The target was a universal stress protein.

Target sequence: MYKKIIVPVDLSATDKGEKILEKAKALLDPDGEIVLINVVEELPGYMAIDLPVDLIENAIKDAKAKLSDLKTKAGFKGSQEIRSGAPAREIIAAAEEHKADLIIIASHTPDFSNYFIGATADRVVRHAKCSVLVDR

Starting minibinder sequence: MPVVIFAENGWYYVTKEGITKGPKSYAFIGERIVEELKRKGIDNVVIKVKSDKRAERLAKMFYEEANQ

This is the structural model for those sequences.
């Protein structure tokens, strides 16, 4: 059983987030906590030159609404956190900051049934200092 | 729902009553607020960004949202 579980979620697929949270709750110590995280990916400055000034802020506003709904629906003990940056880097940083003992991360989009692991999951597995569960 | 924002050089605590702002050297106060909200069972969200300008815009945006 785990005391602090990082659960990054893809807010474009909240039904998958619900299923990952159910798995996290089953692995959680009775007094453990889940940190529900969404990373809003930032583009390099050269790629963002023509984008709306508040693009990232509006994405964070949208993420806040979706995370709040997901937490209410799932009913877990813990916190919700939005970070901006590179997904794998921010997930690993969150795990270290929270002193987590597990990260549960999706391997891929649902339309893959093969052994390929997505870039974010691959980097998290390679560089995280705690246990990582890759949910297929 | 209260929001606590941490940025490169500051932090913000946002409720419908207002915005509390502090420097990075006092970020532990923001962390205490998050722990107190959790202890009281008050739903909240923590936001971590690098840009101080983005954090300021977010604080104003969420304050306005809370008061619409």
């Amino acid at each position: 059983m785990y005391k602090k579980i990082i659960v990054p979620v893809d807010l474009s697929a909240t039904d998958k987030g619900e299923k990952i949270l159910e798995k996290a709750k089953a692995l959680l110590d009775p007094d453990g906590e889940i940190v529900l995280i969404n990373v809003v990916e930032e583009l390099p400055g050269y790629m963002a030159i023509d984008l709306p000034v508040d693009l990232i802020e509006n994405a964070i506003k949208d993420a806040k609404a979706k995370l709040s709904d997901l937490k209410t629906k799932a009913g877990f003990k813990g916190s919700q956190e939005i970070r901006s940056g590179a997904p794998a880097r921010e997930i690993i940083a969150a795990a270290e900051e929270h002193k987590a003992d597990l990260i549960i991360i999706a391997s891929h989009t649902p339309d893959f049934s093969n052994y390929f692991i997505g870039a974010t999951a691959d980097r998290v597995v390679r560089h995280a200092k705690c246990s990582v569960l890759v949910d297929r | 729902m209260p929001v606590v924002i941490f940025a490169e050089n500051g932090w913000y605590y946002v409720t419908k009553e207002g915005i509390t702002k502090g420097p990075k050297s006092y970020a532990f106060i923001g962390e205490r607020i998050v722990e107190e909200l959790k202890r009281k069972g008050i739903d909240n969200v923590v936001i971590k960004v690098k840009s101080d300008k983005r954090a300021e815009r977010l604080a104003k945006m969420f304050y306005e949202e809370a008061n619409q």

All structures and binding changes described here were predicted by computation, and none was checked by measurement.

## Design 1

Note on K38N/D43A/L58R: predicted binding went down sharply from that of the starting binder, which remained the template, the best design so far. Binder K38 and D43 had formed salt bridges with target E33 and K71, while L58 had rested against target E57 and I60. The variant could not be placed reliably, perhaps because it removed both charge pairs and put a charge into a hydrophobic contact.

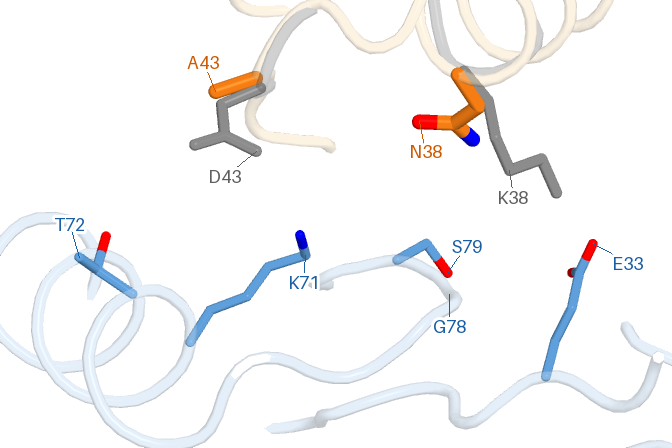
K38N/D43A overlaid on the template's pose near target E33 and K71, with old side chains gray, new ones orange and target residues blue. Only one of the repeated predictions is pictured each time, with dashes for its possible hydrogen bonds; a bond that most other predictions lack is treated as absent in the text.

## Design 2

There was reason to expect that V3E/V46H/R54Y made binding much weaker. Binder V3 had touched target K64, V46 had paired its backbone with target Q80 and I82, and R54 had formed salt bridges with target E42 and E57. No dependable complex emerged. Tyrosine's inability to balance those glutamates was one possible cause.

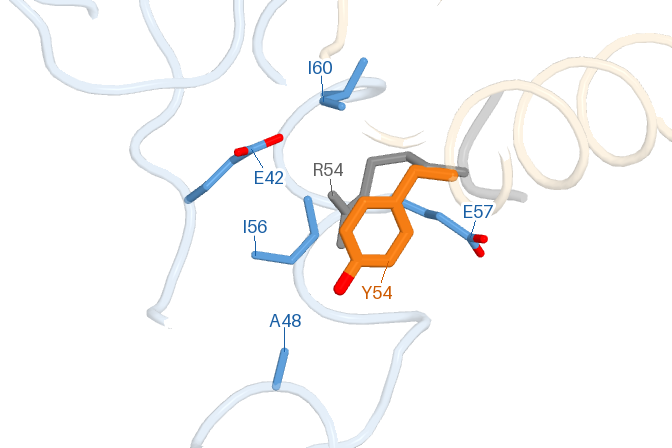
R54Y beside target E42, I56, E57 and I60.

## Design 3

The predicted grip of the K48R variant on the target loosened. Like the lysine, the arginine formed salt bridges with target E81 and E97, made backbone hydrogen bonds to I82 and S84, and lay against the like-charged R83. These unchanged contacts did not explain the loss, though the bulkier charged group may have fitted less comfortably beside R83.

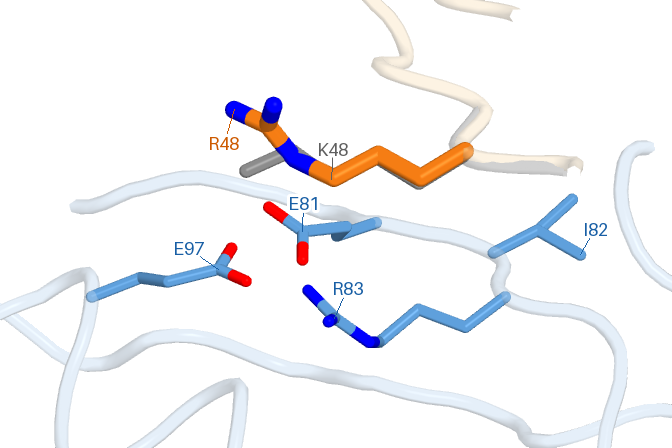
K48R among target E81, I82, R83 and E97.

## Design 4

The modeled complex suggested that N44H, versus the template, tightened binding greatly. This loop residue kept its backbone hydrogen bond to target Q80, while binder M1 and V3 lost contact with target S68 and K64, respectively. None of this accounted for the gain. The variant became the template.

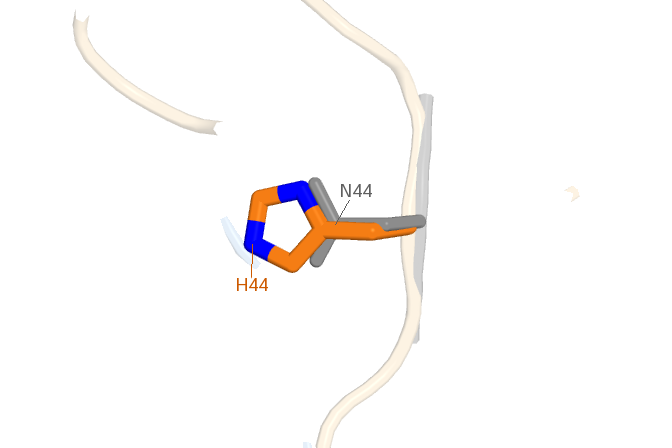
N44H in a binder loop.

## Design 5

I'd call K38R/V45L/V49S a heavy loser for predicted binding. Binder R38 kept the salt bridge to target E33, and L45 added target E81 to its neighbors K64, Q80 and I82. Serine gave up V49's glancing contact with target I60 and S84. Nearby, binder K50 gained a hydrogen bond to target S84, but I47 came away from target I60, suggesting that the strand's hydrophobic fit had suffered.

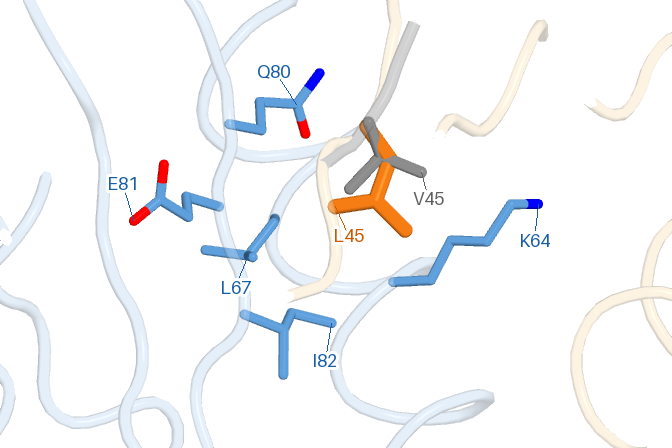
V45L beside target K64, Q80, E81 and I82.

## Design 6

Note on K38E/R54M/R57Y: computed binding fell steeply. Binder E38 faced target E33 with a like charge where a salt bridge had been. M54 still touched target I56 and E57, and Y57 hydrogen-bonded to target D54, but the arginines' bridges to target E42 and E57 were gone. This acidic surface probably favored the positive charges.

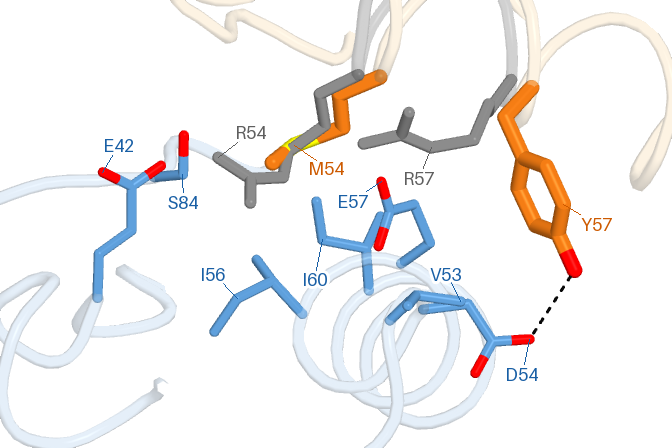
R54M/R57Y near target E42, D54, I56 and E57.

## Design 7

There was reason to expect that F28K made binding neither stronger nor weaker. Neither side chain at this site in the binder's first helix made lasting contact with the target, which may explain why such different chemistry was tolerated. The mutation was not kept.

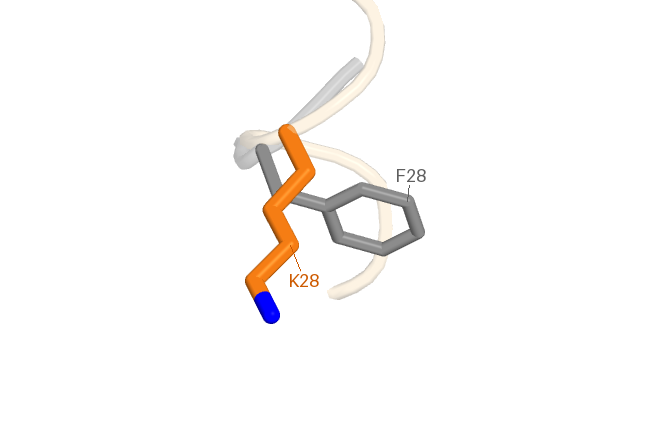
F28K in the binder's first helix.

## Design 8

The modeled grip of the D43P/V46A/F62H variant loosened severely, leaving no trustworthy placement. Binder D43 had paired with target K71, V46 had lain against target E81, and F62 against target K61 and K64. Plausible costs included the missing charge, alanine's lower preference for strands, and a smaller, more polar ring.

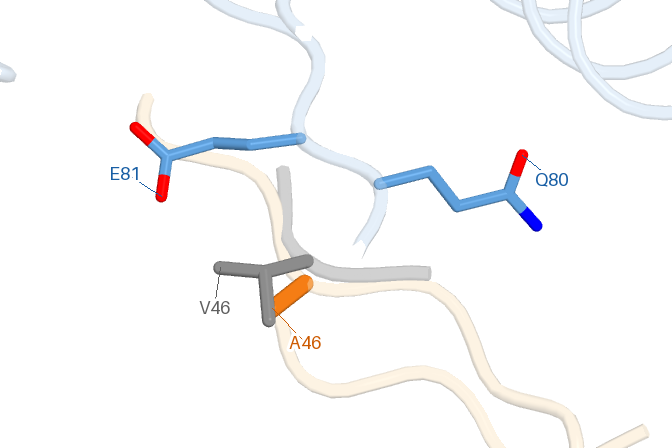
V46A overlaid on the template's pose beside target Q80 and E81.

## Design 9

The modeled complex suggested that S51D left binding about level with the template's. This binder loop position did not consistently reach the target before or after, so the new charge apparently had no partner there. The template was unchanged.

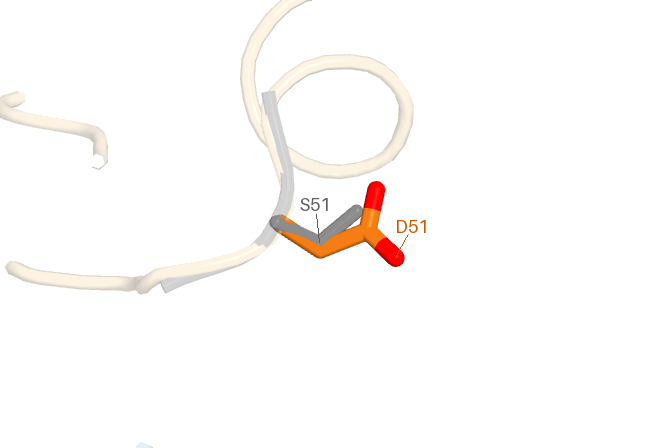
S51D in a binder loop.

## Design 10

I'd call T15V/G30A/V34I a winner for predicted binding. Position 15 in the binder's second strand and positions 30 and 34 in its first helix made no sustained target contact in either design, so contacts offered no explanation. Valine suits strands and alanine suits helices better than glycine does, so the fold may have been steadied. All three joined N44H in the template.

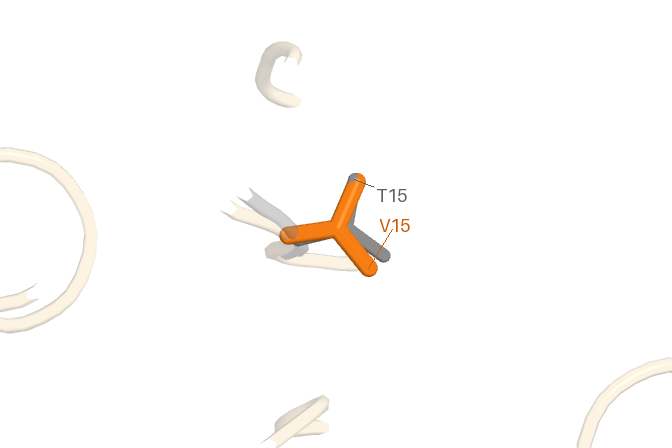
T15V in the binder's second strand.

## Design 11

Note on K38R/I47L/L58I: predicted binding dropped a long way. The binder shifted, and its residue 38 left target E33 for E81, E97 and H98, near the like-charged R83. Binder L47 still met target I60, but residue 58 moved from target E57 and I60 to V53, and binder V45 lost target K64 and Q80. The new salt bridges apparently could not repay the disturbed packing.

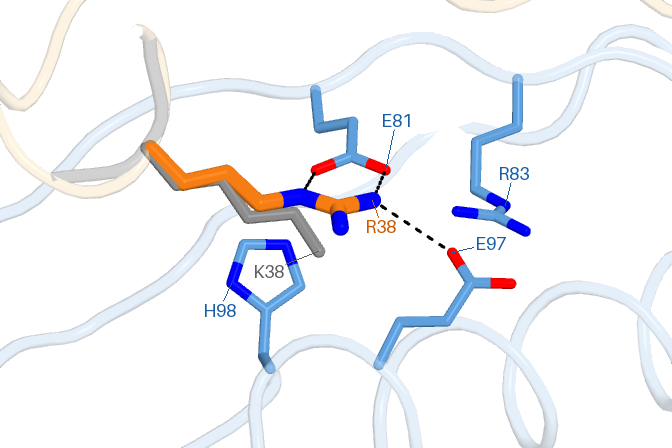
K38R near target E81, R83, E97 and H98, with the old binder overlaid on the new pose.

## Design 12

There was reason to expect that G10I/F28K/R32K left binding essentially unchanged. These sites in the binder's second strand and first helix stayed off the interface, consistent with the result for F28K alone. None of the mutations was carried forward.

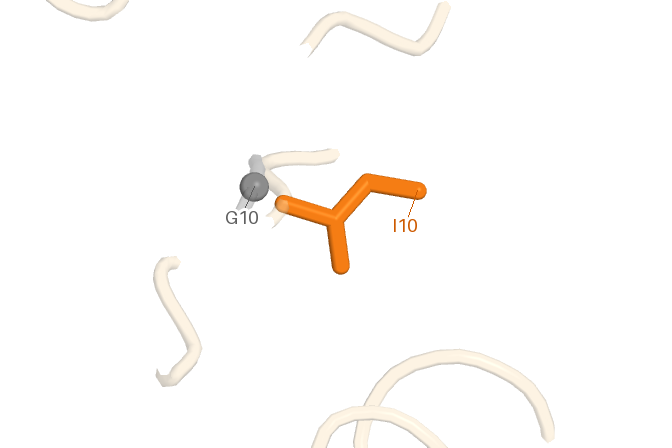
G10I in the binder's second strand.

## Design 13

The computed grip of the V46I/M61R/F62Y variant loosened greatly. Binder I46 preserved the strand pairing. M61 had nestled against target E57 and K61, whereas arginine hydrogen-bonded to target N58 and brought a positive charge near K61. Binder Y62 kept target K64 but lost K61. Poorer packing and repulsion may have outweighed a new salt bridge from binder E8 to target R89.

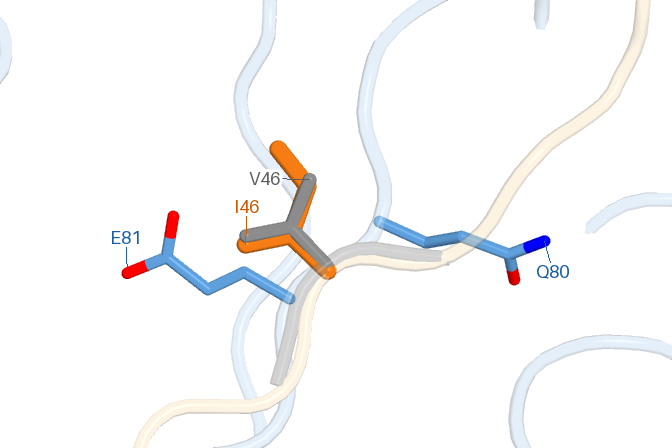
V46I beside target Q80 and E81.

## Design 14

The modeled complex suggested that V45I/V49I/E65F bound far more loosely than the template. Binder I45 kept the valine's partners and I49 pressed on target S84, while F65 traded a salt bridge with target K64 for contact with target K61. The binder shifted, possibly to accommodate the added bulk, and its K50 and R54 lost their bridges to target E90 and E42, respectively.

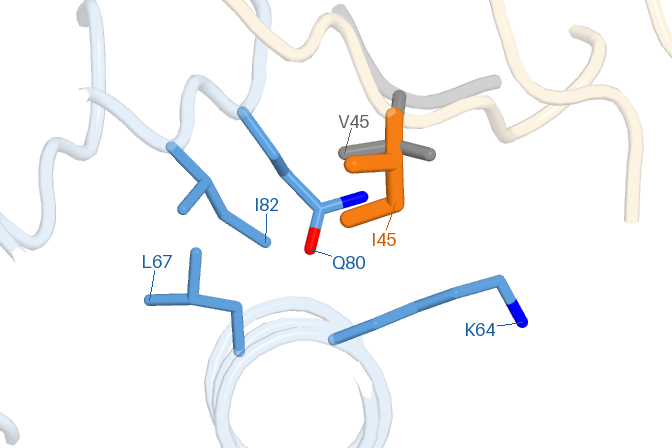
V45I among target K64, L67, Q80 and I82.

## Design 15

I'd call K50L/R54L/F62G a loser for predicted binding, by a wide margin. Its position on the target was uncertain. Leucines could not reproduce the salt bridges from binder K50 to target E90 or from R54 to target E42 and E57, and glycine had no side chain to cover target K61 and K64. Any of these could have contributed.

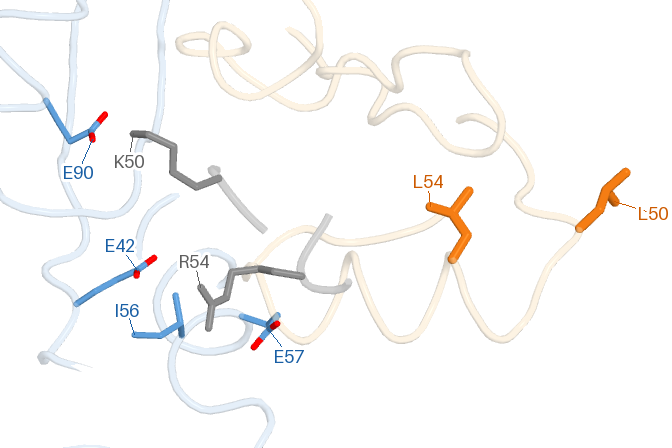
K50L/R54L overlaid on the template's pose near target E42, I56, E57 and E90.

## Design 16

Note on K48V/L58M/E65Q: expected binding went far down, and no convincing complex was found. The mutations removed the charges that binder K48 had offered target E81 and E97 and that E65 had offered target K64, and reshaped the side chain facing target I60. Their separate costs could not be resolved.

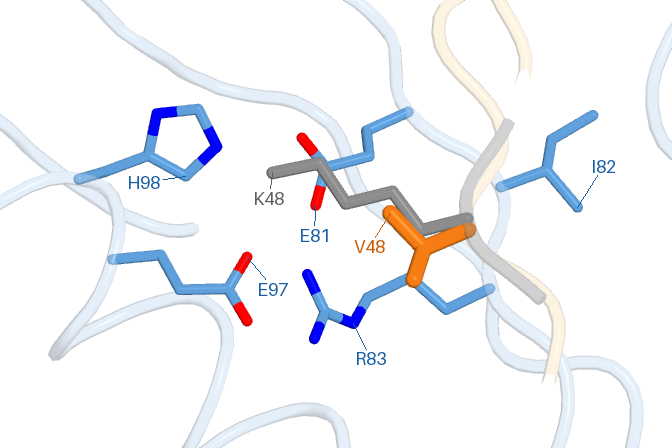
K48V overlaid on the template's pose near target E81, R83 and E97.

## Design 17

There was reason to expect that M1L/H44S/K50L weakened binding substantially. Binder M1 had touched target K64, H44 had hydrogen-bonded through its backbone to target Q80, and K50 had paired with target E90. The variant had no reliable placement. Giving up the previously beneficial histidine and the lysine's charge may both have mattered.

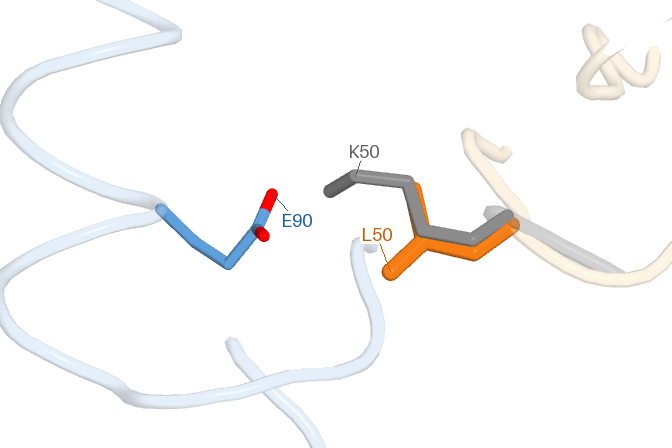
K50L overlaid on the template's pose beside target E90.

## Design 18

The predicted grip of the Y26E/S51D/A66M variant tightened, and all three mutations were kept. Binder loop positions 26 and 51 and helix position 66 had no persistent target contact before or after, leaving the gain unexplained. S51D alone had been neutral on an earlier template, which hinted at the other two mutations or the combination.

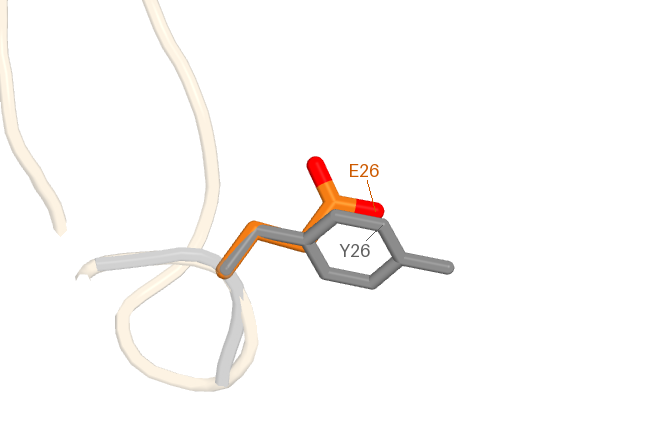
Y26E in a binder loop.

## What the predictions favored

Design 18 was the best overall, carrying T15V/Y26E/G30A/V34I/N44H/S51D/A66M, and was predicted to bind far better than the starting binder.

Final sequence: MPVVIFAENGWYYVVKEGITKGPKSEAFIAERIIEELKRKGIDHVVIKVKDDKRAERLAKMFYEEMNQ

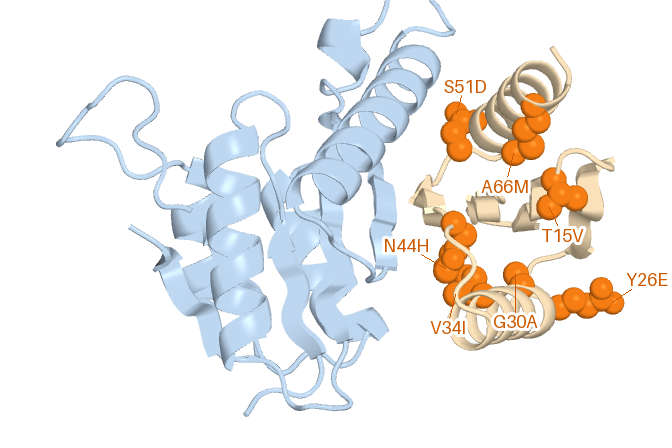
The final complex, with the target pale blue, the binder pale orange and the mutated side chains as orange spheres.

The predictions favored a binder strand whose positions 46 and 48 paired backbones with target Q80, I82 and S84. Compact hydrophobic side chains lay alongside, with binder V45 on target K64 and I82, and I47 on target I60. The binder's second helix added nonpolar L58, M61 and F62 against target E57, I60, K61 and K64.

Around this core, they favored complementary charges: binder K38 for target E33, K48 for E81 and E97, K50 for E90, R54 for E42 and E57, and R57 for E57. Acidic binder D43 met target K71, and E65 finished paired with target K61 instead of K64. Single mutations supported histidine over asparagine at binder position 44 and lysine over arginine at 48; the other preferences were inferred from contacts and grouped mutations.

The predictions argued against removing or reversing the paired charges and against adding bulk or polarity to the hydrophobic contacts. Apart from N44H, every design that altered an interface residue fared worse, and the other gains came from positions away from the target.